Side-chain replacements in a nanobody against an anti-sigma factor antagonist

The target was an anti-sigma factor antagonist: MTGEEAVVTTTAEGNVTVVGLHGEMDEDSAPLLARALAQAVEGGPRTVVDLSGADFVDSSVLHALLRAQRAHAAAGRTLVLAGPFHTGVRRLFEVTGAGTVFRMADSLATAMTC

The starting binder was this nanobody, numbered sequentially along its chain: QLQLQESGPGLVKPSETLSLTCTVSGGSVSSGISLWGWIRQPPGKGLEWIGHIIDTGITKYNPSLENRVTISVDTSKNQFSLKLSSVTAADTAVYYCARERVDRSKRLYIDVRGQGTLVTVSS

Here is the predicted structure of the unmutated complex.
């Protein structure tokens, strides 16, 4: 049995674009995320990246998130990362120091309004 | 192919600031995953991680050095740099610049490294 396939989903909830990440996110899936986030910044004032379904993210996915944060800030728009975060994802933010730049919420519901 | 090249003075006086620059070629300091780090190896000792900068300006430093270290990036010159203040003979080492990545075990590893440059603190 192969591992779970990485999936990026996009849904609109009012003026909020929700980009969901599922499975093991790596350099093969990072372009999918980057494309979704490039579209999301144009779609409204708030984008929520739901990481609760992501078992792992690597450096290439982290780069996509960081570029998205810069693009949202430049556009005067909000990007929020929603947990709960799997241990591997939490550790990535710890070892890199990158967690300091993101607005994070422990749930999708909180991320929608914070 | 990505290449990293250290440059800077090989001799620094005690109490002064050690300053090194890493020039990135075959790639961009601001493209792809960009954890840009500095490591050093004192004579007869193992490698010591100094710190890194993410291309957006986020830094993380070895706690033993953090009050003396500044790492910065200059995207217009495709370079990143190290400043280490108040040096002593203990800071004599071969200094390497590096690109770092995070593997699935959540450890930083070096995927590209410069050739290294010896910096001697004369005392």

Nothing was measured in a laboratory; every structure and outcome was a computed prediction.

The first trial changed binder serine 30 to tyrosine in CDR1, where the serine grazed target His63 and Arg67. The bottom line was no change in predicted binding, so the starting design remained the incumbent, the best so far. Tyrosine lay against Arg67 and hydrogen-bonded to it, apparently to little benefit.

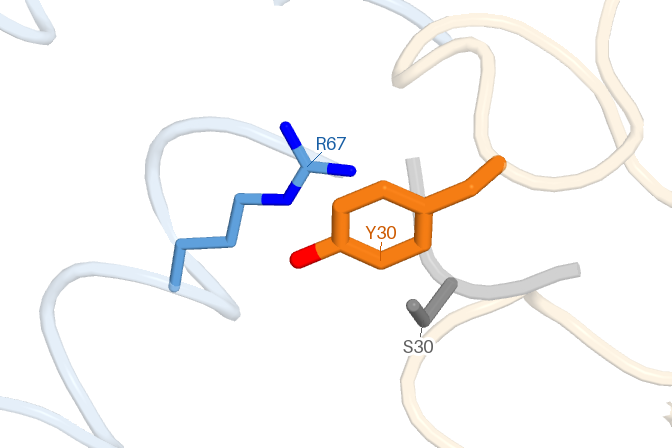
Binder serine 30 (gray) to tyrosine (orange), with target Arg67 in blue. Dashes in these pictures mark polar contacts in a single prediction; the description keeps to bonds found in a majority of the models.

The second trial changed binder lysine 106 to isoleucine in CDR3, where the lysine rested against target Gly88 and Arg91. With this replacement, binding was expected to be better, and the variant became the incumbent. Isoleucine contacted target Phe56, Arg91 and Leu92, while binder Ser105 gained a backbone hydrogen bond to Arg91. A nonpolar side chain probably suited Phe56 and Leu92 better than a charged one.

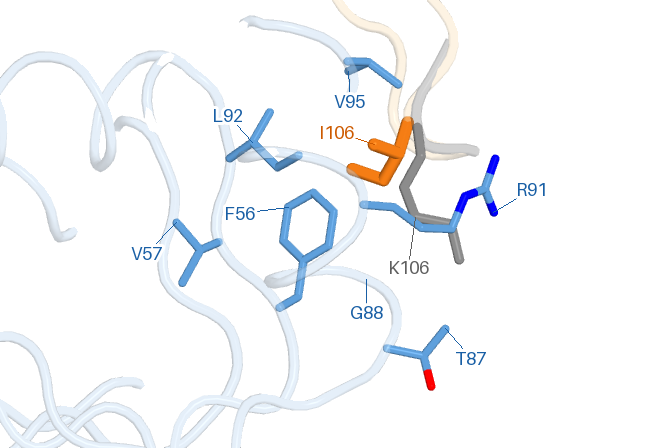
Binder lysine 106 to isoleucine, with target Phe56, Gly88, Arg91 and Leu92.

The third trial changed binder isoleucine 106 to leucine at that same patch. Predicted affinity decreased relative to the incumbent, and isoleucine stayed. Leucine, like lysine, touched only target Gly88 and Arg91, and the bond from binder Ser105 disappeared. Because the two isomers differ in branching, reaching the patch seemed to depend on shape as well as hydrophobicity.

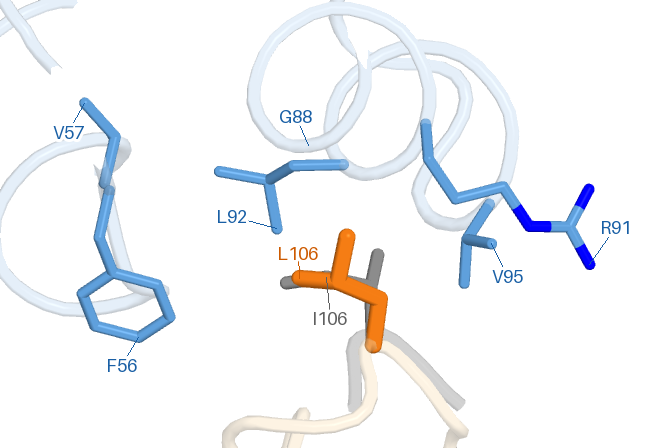
Binder isoleucine 106 to leucine, with target Phe56, Gly88, Arg91 and Leu92.

The fourth trial changed binder lysine 60 to tryptophan in CDR2. The lysine hydrogen-bonded to the backbone of target Glu94 and lay along Thr96 and Gly97. Predicted affinity was severely compromised, and lysine was kept. The variant could not be placed reliably on the target, so no contacts explained the loss, though a bulky ring may not have fitted.

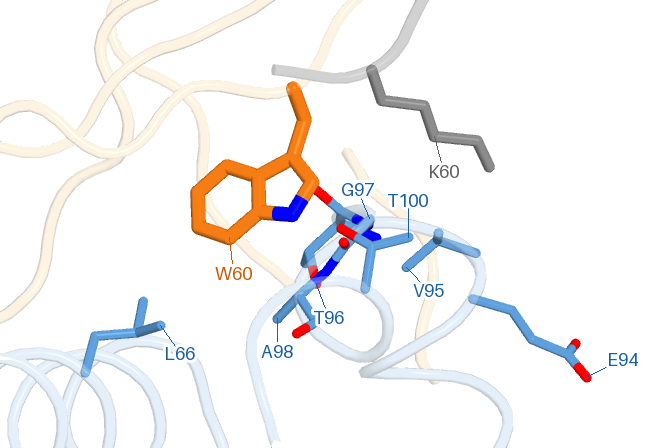
Binder lysine 60 to tryptophan, with target Glu94, Thr96 and Gly97.

The fifth trial changed binder aspartate 55 to histidine, at a CDR2 position that only brushed target His63. The computed verdict was neutral, and aspartate stayed. Histidine made the same glancing contact, suggesting that neither contributed much in this pose.

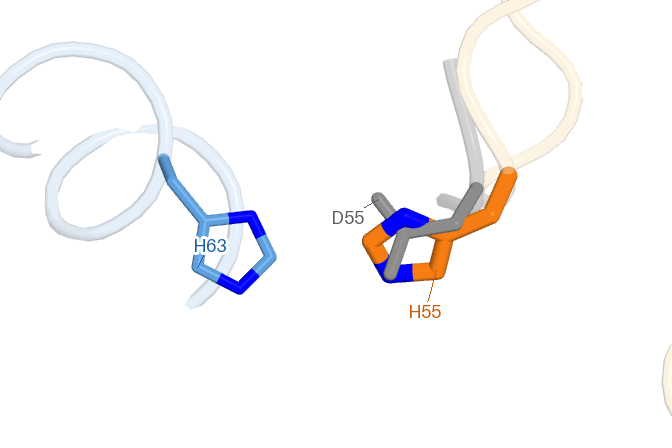
Binder aspartate 55 to histidine, with target His63.

The sixth trial changed binder histidine 52 to glutamine in CDR2. The histidine pressed against target Thr96 and hydrogen-bonded to its backbone. The replacement was predicted to make a looser binder and was dropped. Glutamine merely skimmed target Val95 and Thr96. The rigid ring probably held a hydrogen-bonding group in place as the flexible amide could not.

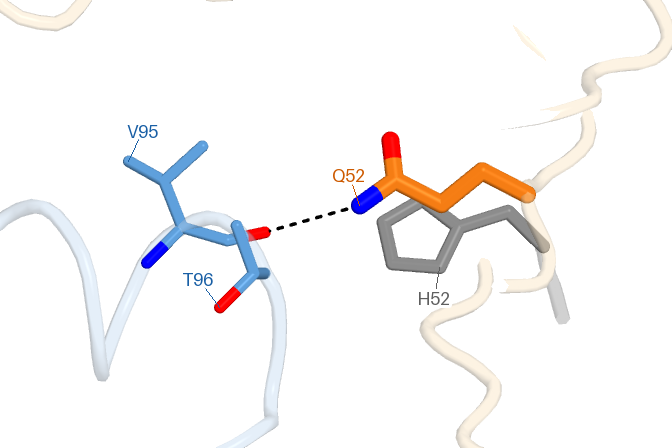
Binder histidine 52 to glutamine, with target Val95 and Thr96.

The seventh trial changed binder isoleucine 58 to valine in CDR2. In the incumbent, the isoleucine touched target Leu66 and Val101. The result was greatly improved predicted binding, and valine was carried forward. It kept both contacts and added target Gly97 and Ala98. Elsewhere, target Arg67 gained a backbone hydrogen bond with binder Ser30 and a salt bridge with binder Asp55. Removing one carbon may have let the loops settle closer.

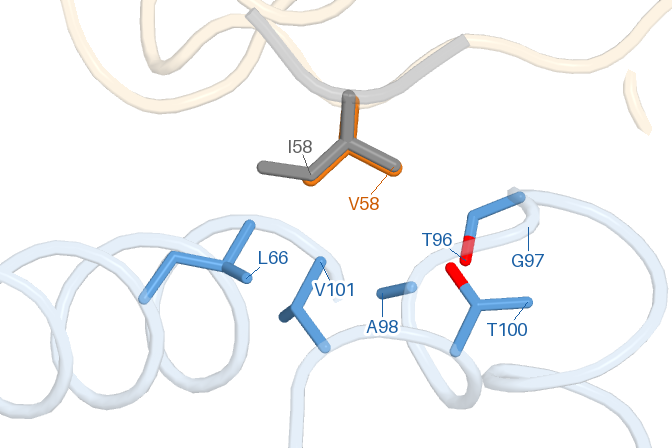
Binder isoleucine 58 to valine, with target Leu66, Gly97, Ala98 and Val101.

The eighth trial changed binder valine 58 to tryptophan, amid target Leu66, Gly97, Ala98 and Val101. With this replacement, binding was expected to be poorer, so valine stayed. Tryptophan lost touch with Gly97 and Ala98, probably being too large to nestle there. New polar links from binder Asp55 and Thr56 to target Arg70 apparently did not compensate.

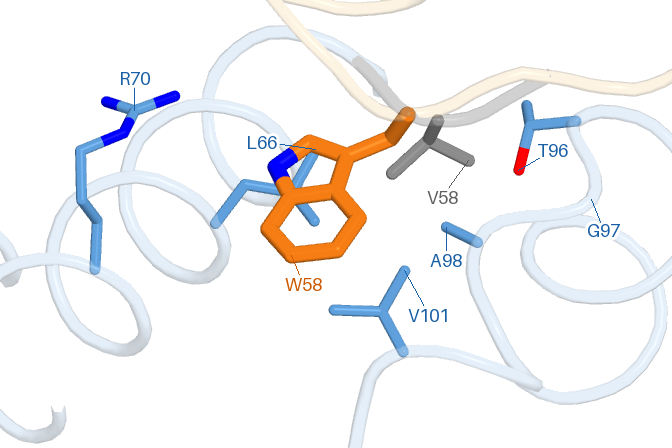
Binder valine 58 to tryptophan, with target Leu66, Arg70, Ala98 and Val101.

The ninth trial changed binder glycine 32 to leucine in CDR1, where the glycine made a backbone hydrogen bond to target His63. Predicted affinity was maintained, and the incumbent stood. Leucine also leaned on target Arg67, but the preserved bond, which needed no side chain, may have mattered more.

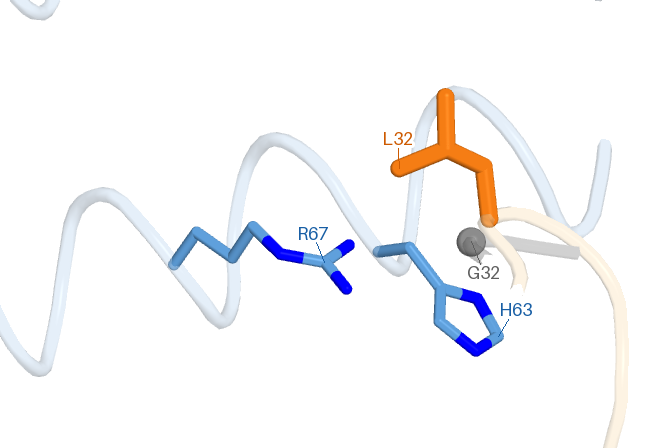
Binder glycine 32 to leucine, with target His63 and Arg67.

The tenth trial changed binder leucine 35 to threonine in CDR1, where the leucine sat against target Thr96. Predicted affinity was compromised, and leucine was retained. Threonine lost that contact and only grazed target His63. It was probably too short to cover the same surface.

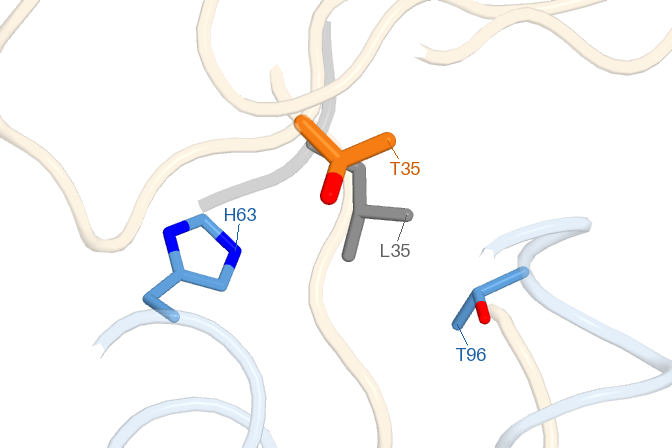
Binder leucine 35 to threonine, with target His63 and Thr96.

The eleventh trial changed binder serine 105 to threonine in CDR3, where the serine had a backbone hydrogen bond to target Arg91. The computed verdict was neutral, and serine stayed. Threonine made no lasting target contact, which suggested that the bond was dispensable.

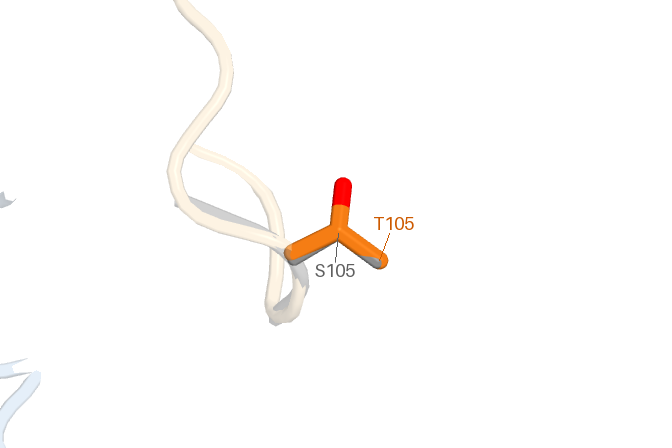
Binder serine 105 to threonine, with no target residue near enough to draw.

The twelfth trial changed binder isoleucine 106 to tyrosine. The isoleucine touched target Phe56, Arg91 and Leu92, with a backbone hydrogen bond to Arg91. The modelled binder was neither tighter nor looser, so isoleucine remained. Tyrosine touched those residues and Gly88, and hydrogen-bonded instead to the backbone of target Val57. Reaching Phe56 and Leu92 seemed to be what set both apart from lysine and leucine.

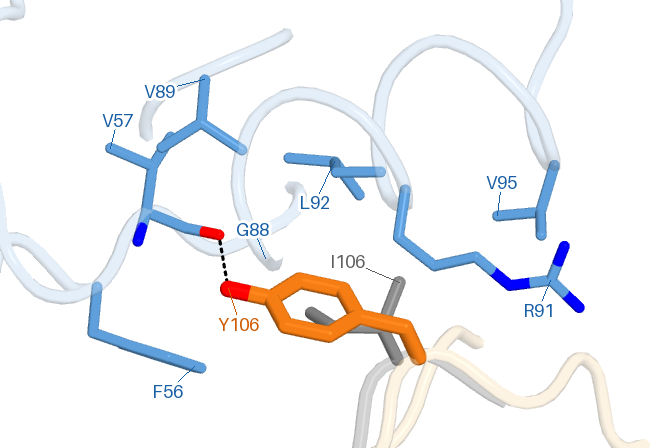
Binder isoleucine 106 to tyrosine, with target Phe56, Val57, Arg91 and Leu92.

The thirteenth trial changed binder serine 31 to aspartate, at a CDR1 position with no persistent target contact. The upshot was much better predicted binding, and the variant became the incumbent. Aspartate made no persistent contact either, although binder Lys60 gained a salt bridge with target Glu94 and binder Val102 reached target Ser59. Direct contacts did not explain the gain; longer-range electrostatics or altered loop shape were possibilities.

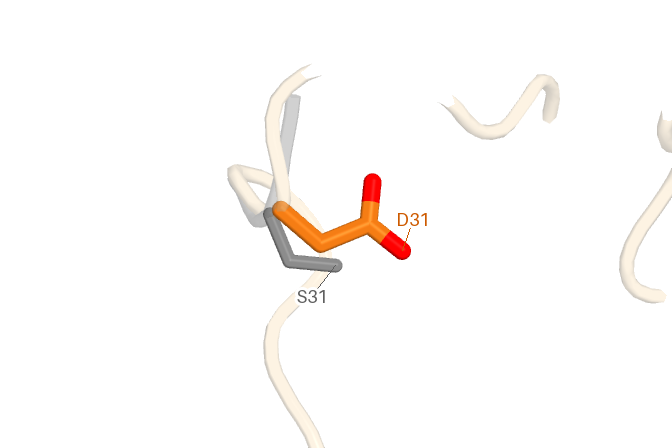
Binder serine 31 to aspartate, with no target residue near enough to draw.

The fourteenth trial changed binder arginine 104 to tryptophan in CDR3. The arginine formed a salt bridge with target Glu24 and lay against Phe56. With this replacement, binding was expected to be far poorer, and arginine stayed. Tryptophan kept the Phe56 contact but lost the bridge, suggesting that this acidic target loop needed a positive partner.

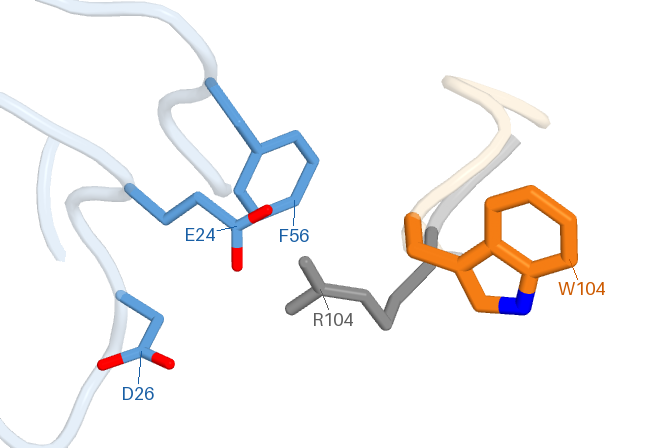
Binder arginine 104 to tryptophan, with target Glu24, Asp26 and Phe56.

The fifteenth trial changed binder isoleucine 33 to histidine in CDR1. The isoleucine touched target Ser59 and Ser60, with a backbone hydrogen bond to Ser59. Predicted affinity held level, and the incumbent stood. Histidine preserved the bond and the Ser60 contact, so this polar surface seemed to accept either side chain.

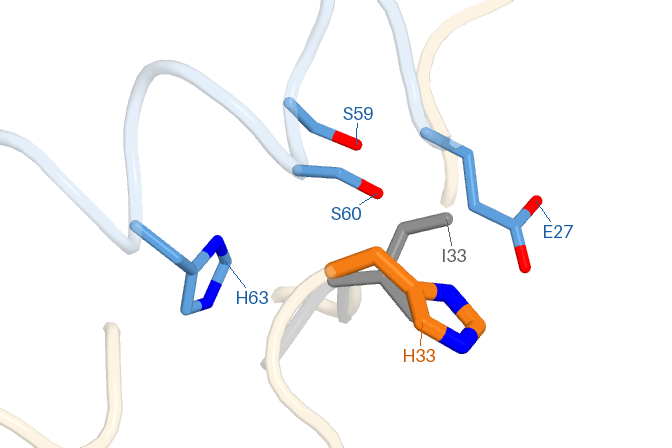
Binder isoleucine 33 to histidine, with target Ser59 and Ser60.

The sixteenth trial changed binder valine 102 to isoleucine in CDR3, where the valine contacted target Ser59 and Leu92. Predicted affinity was essentially unaltered, and valine stayed. Isoleucine kept only Leu92, while binder Arg104 gained a salt bridge with target Asp26. Either nonpolar side chain probably covered Leu92 adequately.

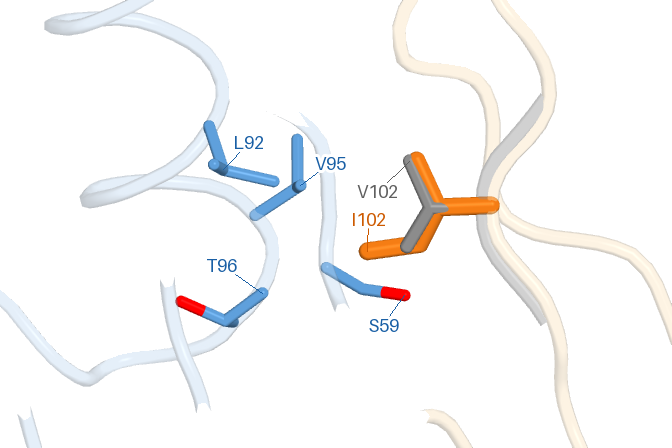
Binder valine 102 to isoleucine, with target Ser59 and Leu92.

The seventeenth trial changed binder valine 58 to tyrosine, where the valine still met target Leu66, Gly97, Ala98 and Val101. The computed verdict was a loss, and valine was kept. Like tryptophan, tyrosine reached only Leu66 and Val101, again suggesting a site suited to a small side chain.

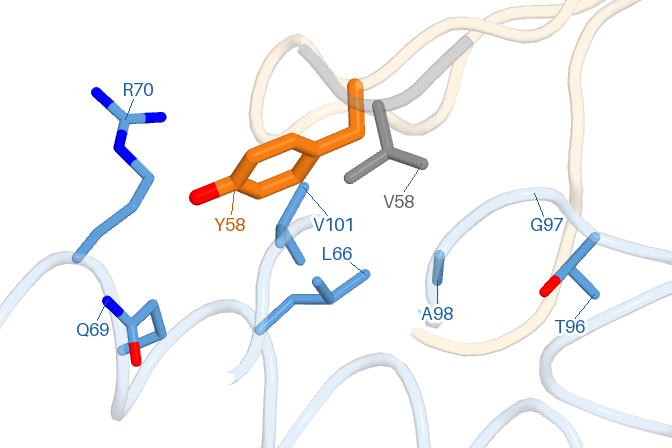
Binder valine 58 to tyrosine, with target Leu66, Gly97, Ala98 and Val101.

The eighteenth trial changed binder serine 30 to aspartate, where the serine now made a backbone hydrogen bond to target Arg67. The variant was predicted to bind neither more tightly nor more loosely, so serine remained. Aspartate kept the bond but formed no salt bridge. As with tyrosine here, side-chain identity seemed to matter little.

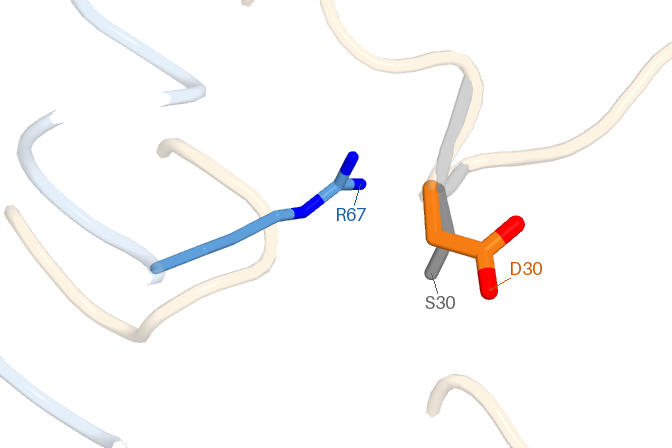
Binder serine 30 to aspartate, with target Arg67.

The best design overall combined lysine 106 to isoleucine, isoleucine 58 to valine and serine 31 to aspartate. It had a confidently modelled interface and was predicted to bind far better than the start.

Its sequence was: QLQLQESGPGLVKPSETLSLTCTVSGGSVSDGISLWGWIRQPPGKGLEWIGHIIDTGVTKYNPSLENRVTISVDTSKNQFSLKLSSVTAADTAVYYCARERVDRSIRLYIDVRGQGTLVTVSS

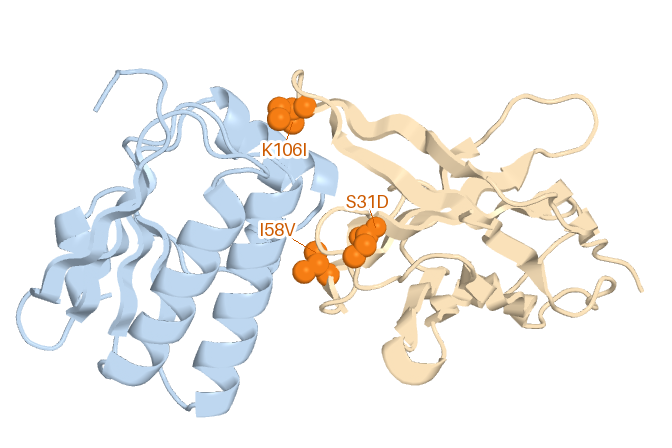
The final complex, with the target pale blue, the binder pale orange and the replaced side chains as orange spheres.

Overall, the predictions favored a close fit at two nonpolar target patches: a small valine at binder position 58 against Leu66, Gly97, Ala98 and Val101, and isoleucine or tyrosine at binder position 106 against Phe56 and Leu92. They also favored binder His52 and Leu35 against target Thr96, a slender hydrogen-bonding Lys60 at target Glu94, and a positive Arg104 facing target Glu24. Aspartate was strongly preferred at binder position 31, for reasons that remained unclear.

The binder choices to avoid, by these predictions, were isoleucine or large aromatics at 58, lysine or leucine at 106, glutamine at 52, threonine at 35 and especially tryptophan at 60 or 104. Binder positions 30, 32, 33, 55, 102 and 105 tolerated the replacements tried, without predicted gain.